# Nanobody variants against Neisseria meningitidis ClpS

The target was the ATP-dependent Clp protease adapter protein ClpS from Neisseria meningitidis serogroup B.

Target sequence: MTAQHQSDTLLHRLNTLPPKRYGVFLLNDDYTTMEFVVEILTEIFMLGQEQAVAVMLLVHHEGKGLCGTYTRDIAQTKQQQVMQRAKAEGHPLQCIVEEI

Starting nanobody, numbered sequentially along the chain: QVQLQESGGGLVQAGGSLRLSCTTSGFPMLLLDLSWFRQAPGEEREFVGAIRGLDGSTDYADSVEGRFTISRDNAKNTFYLQMNSLKTEDTAVYYCAREPVRLGYPSHKYTADVWGQGTQVTVSS

Computed backbone of the complex, before any changes:
Amino acid sequence: MTAQHQSDTLLHRLNTLPPKRYGVFLLNDDYTTMEFVVEILTEIFMLGQEQAVAVMLLVHHEGKGLCGTYTRDIAQTKQQQVMQRAKAEGHPLQCIVEEI
Amino acid sequence: QVQLQESGGGLVQAGGSLRLSCTTSGFPMLLLDLSWFRQAPGEEREFVGAIRGLDGSTDYADSVEGRFTISRDNAKNTFYLQMNSLKTEDTAVYYCAREPVRLGYPSHKYTADVWGQGTQVTVSS
Repeated sequence: MTAQHQSDTLLHRLNTLPPKRYGVFLLNDDYTTMEFVVEILTEIFMLGQEQAVAVMLLVHHEGKGLCGTYTRDIAQTKQQQVMQRAKAEGHPLQCIVEEI
Repeated sequence: QVQLQESGGGLVQAGGSLRLSCTTSGFPMLLLDLSWFRQAPGEEREFVGAIRGLDGSTDYADSVEGRFTISRDNAKNTFYLQMNSLKTEDTAVYYCAREPVRLGYPSHKYTADVWGQGTQVTVSS
């Protein structure tokens, strides 16, 4: 098996396997504003305002709320965008990525 | 961004009634903690009352309790201050203001961060 043939076979298997799914979650805290959370959900996760409010309330009530489900690279990018925005605006909001 | 606009001020005789409106935009009003403040000439701005976004509970300054009522109408994106049994000391510019609501709900009193332009209420004897 040549290196090129093995690479082509591996690429075919990656293209046919379903990608692993990762959830991006926000965690509750006592200081981040509800308005900021809704803003994050609408601007980074593209949720409509009603759905963004519903997810924010899940974070408030359950301690943790699912923002969206993505492939690993996209989920990590979303997490980094949230953490950068929270730091820039002085919120202690935490965002985690978990395989689901 | 939350925006607030008051209306409904005017001249009214003592013992009369007036209803102020605060129209909101930019964030769902059921999640806005909204306060009414007033300021008479030469005086500091004074708390009048508040309504909590999440549970709708109200709180009033002692000087207005029993006379003033805060309510909201989600369909109109509007909060109201119903002022009954008005006194000349109620003469002031009335402001609506938003207080930030924390995700952990609420562990602290907050300072209002968004203000309307104010509406004049004048109570004549």

All structures and binding outcomes described here were predicted by computation rather than measured.

## CDR1 and CDR3 at target E35 and H60

The first mutant combined L32Y in CDR1 with Y105V in CDR3, and it ranked higher than the start, becoming the current lead. Binder L32 had made no steady contact, whereas the tyrosine lay against target E35 and hydrogen-bonded to it, a natural pairing of hydroxyl and carboxylate. Binder Y105 had rested on target H60, while the smaller valine only grazed target D30.

Elsewhere in CDR1, L31 took over from F27 against target E35 and V38, and binder P28 switched from target Q49 to E35. The new hydrogen bond may have helped, but the two changes were not tested separately.

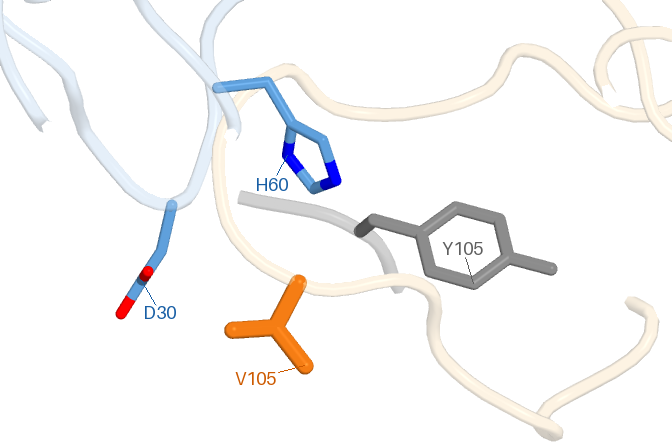
Y105V near target D30 and H60, with the old side chain in gray, the new one in orange and target residues in blue. Each close-up shows one of several predicted models, with close polar atoms joined by dashes; some don't hold up in repeat predictions, and the text doesn't count them.

The next change was L103R in CDR3, and predicted affinity was far lower. The leucine had nestled among target N28, T32, V37, M56 and V59, with its backbone hydrogen-bonded to target T32 and H60. The arginine mutant could not be placed reliably, so its contacts were unknown. A long, charged side chain probably suited this largely nonpolar pocket poorly.

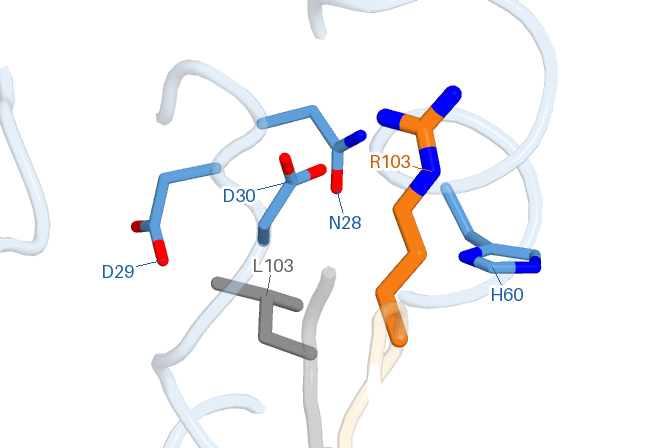
L103R with target N28, D29, D30 and H60, the old binder superimposed on the new pose.

## Around target M34

Pairing L54I in CDR2 with V101L in CDR3 raised predicted affinity, and both changes were carried forward. Binder I54 still touched target M34 but lost the leucine's contact with target L57. Like the valine before it, binder L101 leaned on target M34 and shared a backbone hydrogen bond with it. The reshaped side chains may have fitted the flexible methionine more closely, though no new contact accounted for the gain.

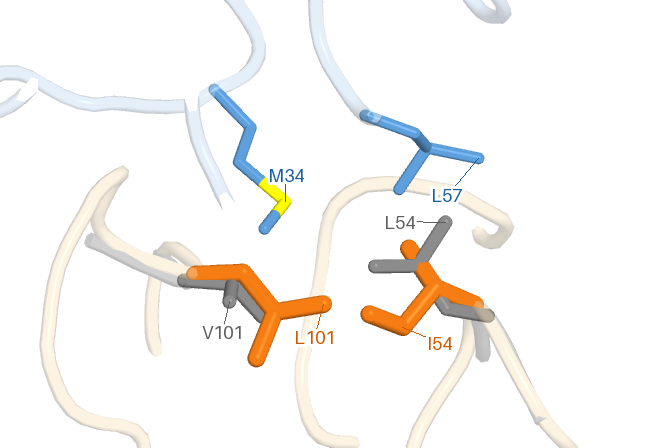
V101L and L54I beside target M34 and L57.

A mutant carrying L30M and L101H ranked lower than the current lead. Binder M30 kept the leucine's contact with target V53, and binder H101 kept both the packing and the backbone bond at target M34. Binder V105 also settled against target D30. The polar histidine ring may have been a poorer partner for methionine, but the contacts did not show which change was responsible.

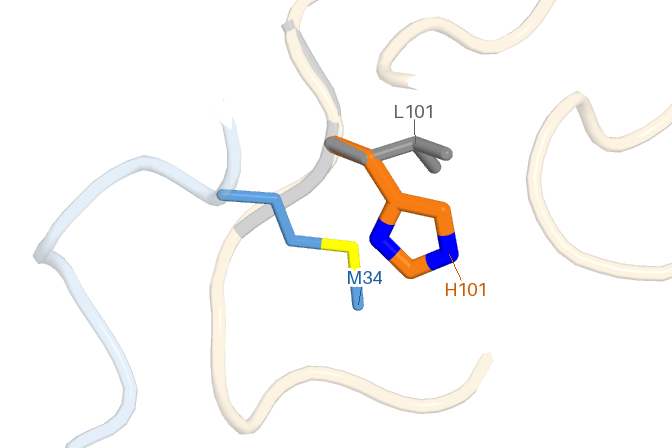
L101H next to target M34.

## CDR3 along the target loop, with CDR1 and CDR2 at the helices

With L101T and R102L, predicted affinity was about the same, and the current lead was retained. Threonine preserved the interactions with target M34. Binder R102 had lain against target Y31 and hydrogen-bonded to its backbone; leucine gave up that bond but touched target D30, Y31 and T33. Wider packing here may have offset the lost bond and the loosening of CDR1 from target M34 and E35.

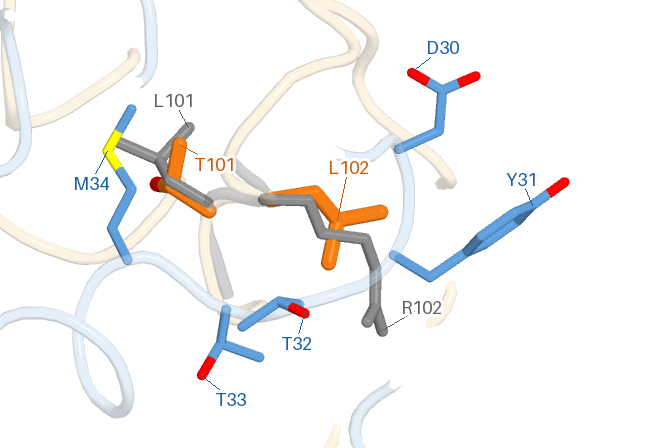
R102L and L101T along target D30, Y31, T32, T33 and M34.

P28N together with R102F ranked about level with the current lead and was not kept. Binder P28 had rested on target E35, whereas the asparagine only brushed target Q49 and V53. Phenylalanine covered target Y31 and T33 without the arginine's hydrogen bond. Binder L30 and L31 lost contacts while binder V105 and P106 gained some, possibly an even exchange.

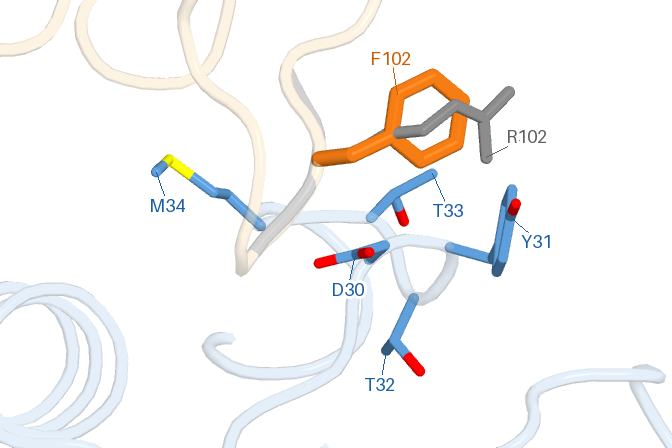
R102F with the target stretch from D30 to M34.

The mutant with Y32R and R102I ranked far lower. Binder R32 formed a salt bridge with target E35 in place of the tyrosine's hydrogen bond and packing, and binder P28, L30 and L31 all lost contacts. Isoleucine at binder position 102 dropped the hydrogen bond to target Y31 and touched the same residues that leucine had. That similarity cast suspicion on the loss of the tyrosine, although isoleucine's branched shape could also have mattered.

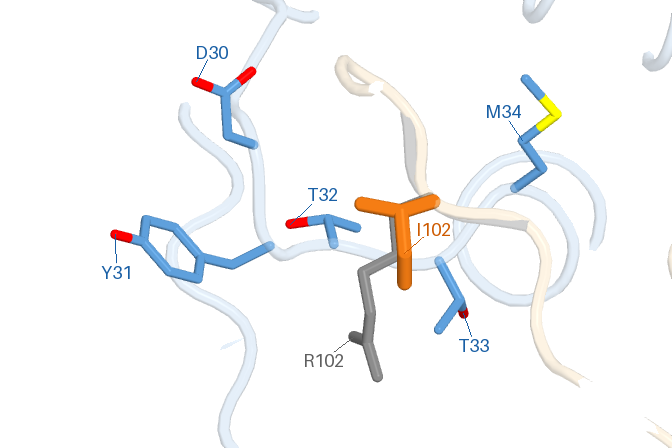
R102I beside target residues D30 through M34.

Combining L101V with V105P lowered predicted affinity. Valine kept the backbone bond and packing at target M34, and proline skimmed target D30 much as binder V105 had. The losses appeared elsewhere: binder L30, L31 and L103 parted from target V53, M34 and V59, respectively. A shorter side chain or a stiffer loop could have altered how the nanobody sat.

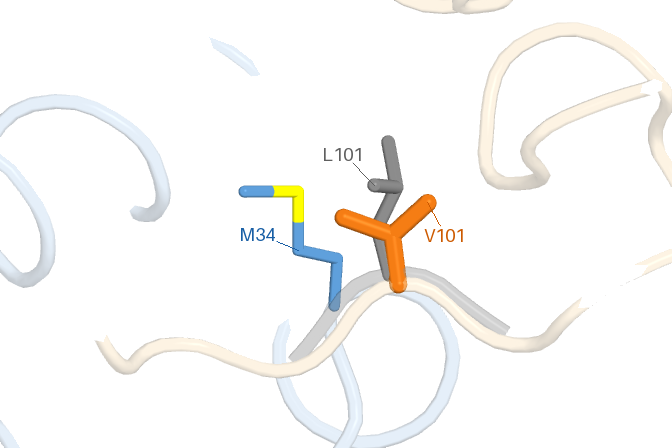
L101V alongside target M34.

Next came L31Q with R102L, which ranked lower. Binder Q31 met the same target residues as the leucine it replaced: M34, E35 and V38. Binder L102 again traded a hydrogen bond for wider packing, and binder L30 left target V53. Because R102L had been tolerated in another pairing, the likelier cost was a polar amide against the target's methionine and valine.

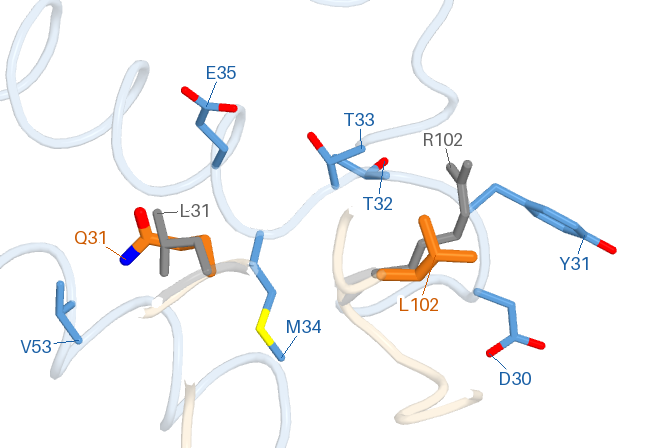
R102L and L31Q with target D30 through E35 and V53.

For R102E alone, predicted affinity was lower. Glutamate still touched target Y31 but lost the hydrogen bond to its backbone, and binder P28 came away from target E35. Other mutants had lost that bond and held their rank, so the negative charge near target D29 and D30 was a more plausible cause.

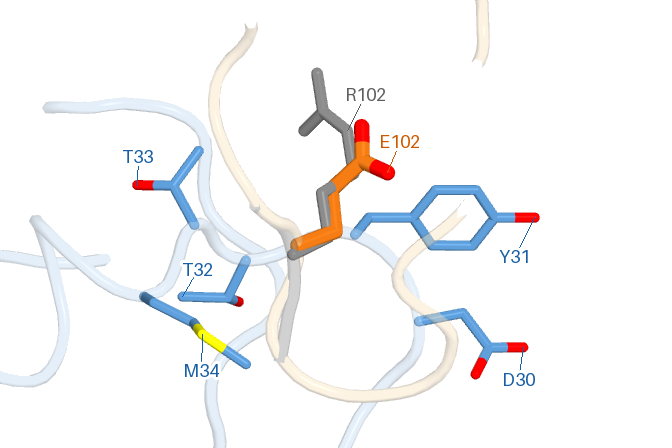
R102E near target D30, Y31, T32, T33 and M34.

R102W and V105I together ranked below the current lead. Tryptophan lay across target Y31 and T33 without the arginine's hydrogen bond, and isoleucine pressed on target D30, which valine had hardly reached. Binder L30 lost touch with target V53. These contacts resembled those of the tolerated mutant containing R102F, so they did not explain the drop.

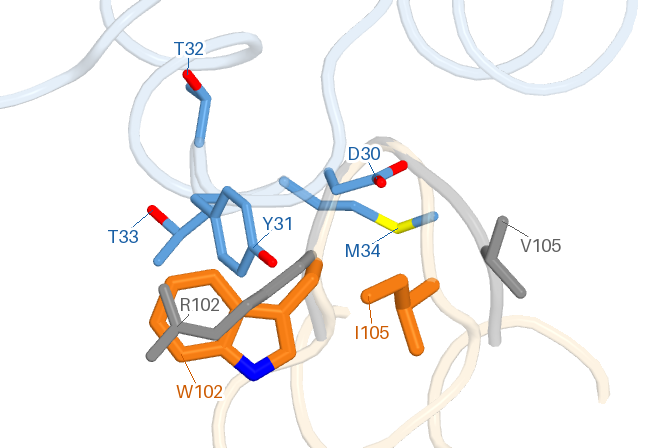
R102W and V105I along target D30 to M34.

The pair L30I and I54L left predicted affinity essentially unchanged and was not adopted. Binder I30 stayed on target V53, while binder L54 held target M34 and regained target L57. Binder V105 gained contact with target D30 as binder P28 left target E35. Both nonpolar sites appeared to accept either isomer.

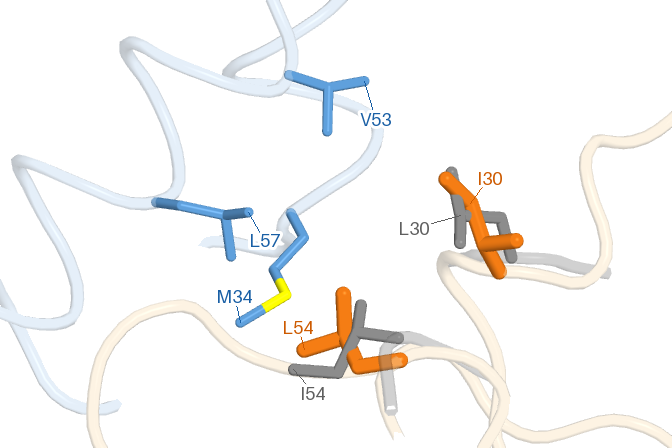
I54L and L30I with target M34, V53 and L57.

## The rim of the target pocket and the flanking helices

A mutant with L30I and V105Y ranked about the same, leaving the current lead in place. This time binder I30 made no steady contact, where leucine had touched target V53. Tyrosine exchanged valine's faint contact with target D30 for packing against target M34 and H60, while binder L103 stopped packing against target T32. The gains and losses may have cancelled.

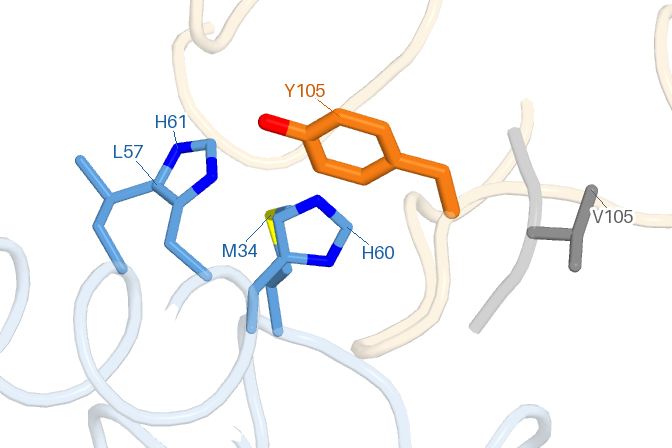
V105Y with target M34, L57, H60 and H61, the old binder overlaid on the new pose.

G104K made no clear difference to predicted affinity and was not carried forward. Lysine preserved glycine's backbone hydrogen bond with target D29, bonded through its backbone to target N28, and lay along target N28, D29 and D30. The position evidently had room for a side chain, but a positive charge beside these aspartates brought no apparent benefit.

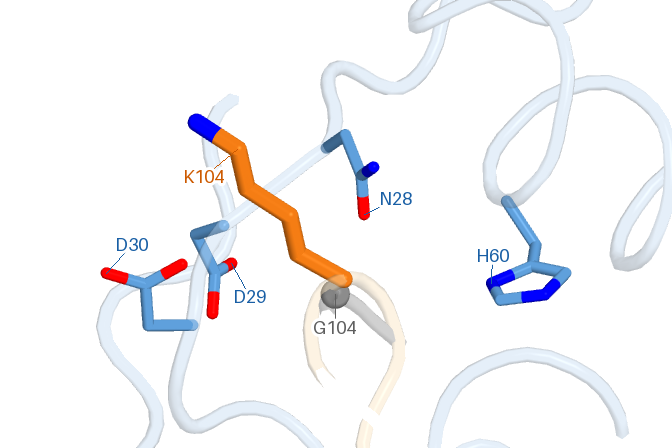
G104K among target N28, D29, D30 and H60.

The single change P28L ranked slightly higher, and this mutant became the current lead. Proline had touched target E35, whereas leucine reached target Q49, and binder V105 settled onto target D30. The longer side chain or the freer backbone may have seated CDR1 a little better.

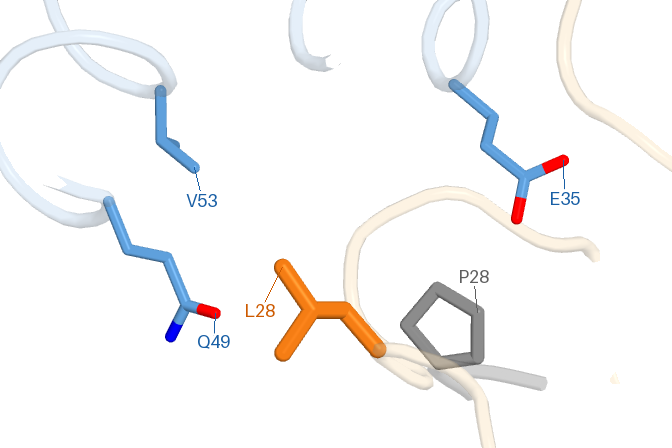
P28L near target E35, Q49 and V53.

With I54L and V105Y added, the mutant ranked about level with this new lead, and neither change was kept. Binder L54 touched target L57 as well as M34, and tyrosine moved the contact at binder position 105 from target D30 to M34 and H60. Binder L30 and L31 parted from target V53 and V38, respectively, and binder G104 lost its backbone bond to target N28, perhaps offsetting the added packing.

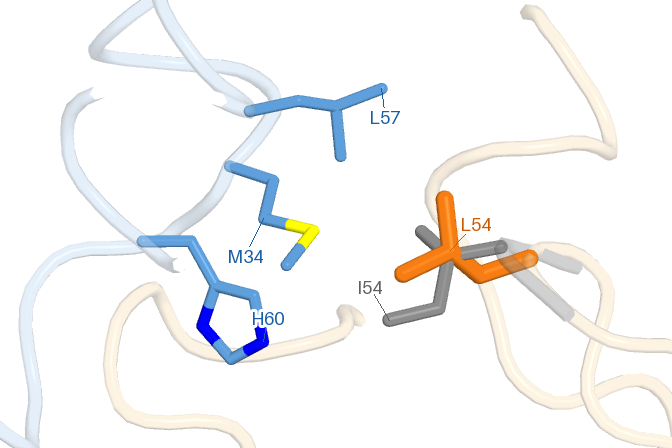
I54L beside target M34, L57 and H60.

## The whole interface

The best design carried P28L, L32Y, L54I, V101L and Y105V. It ranked far higher than the start, and its interface was predicted with confidence.

Final sequence: QVQLQESGGGLVQAGGSLRLSCTTSGFLMLLYDLSWFRQAPGEEREFVGAIRGIDGSTDYADSVEGRFTISRDNAKNTFYLQMNSLKTEDTAVYYCAREPLRLGVPSHKYTADVWGQGTQVTVSS

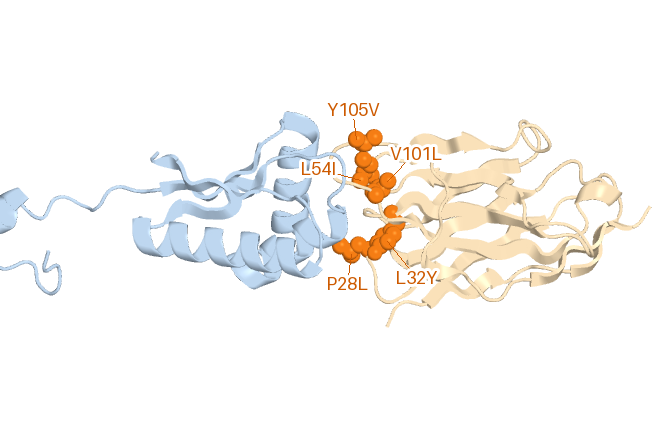
The final complex, with the target in pale blue, the binder in pale orange and side chains that differ from the start as orange spheres.

The predictions favored a CDR3 that placed L103 in the pocket lined by target V37, M56 and V59, held by backbone hydrogen bonds from binder positions 101, 103 and 104. Around target M34 they favored aliphatic side chains, with leucine at binder positions 31 and 101 and isoleucine or leucine at 54, although threonine at 101 was tolerated in one pairing. The preferred CDR1 set Y32 against target E35 and, for a slight gain, L28 against target Q49.

Binder position 102 suited arginine and accepted leucine or phenylalanine in some combinations. Position 104 accepted glycine or lysine, and 105 valine or tyrosine. The clearest things to avoid were arginine at binder position 103 and glutamate at 102. Arginine at 32, glutamine at 31 and histidine at 101 also looked unfavorable, but each was seen only alongside another change.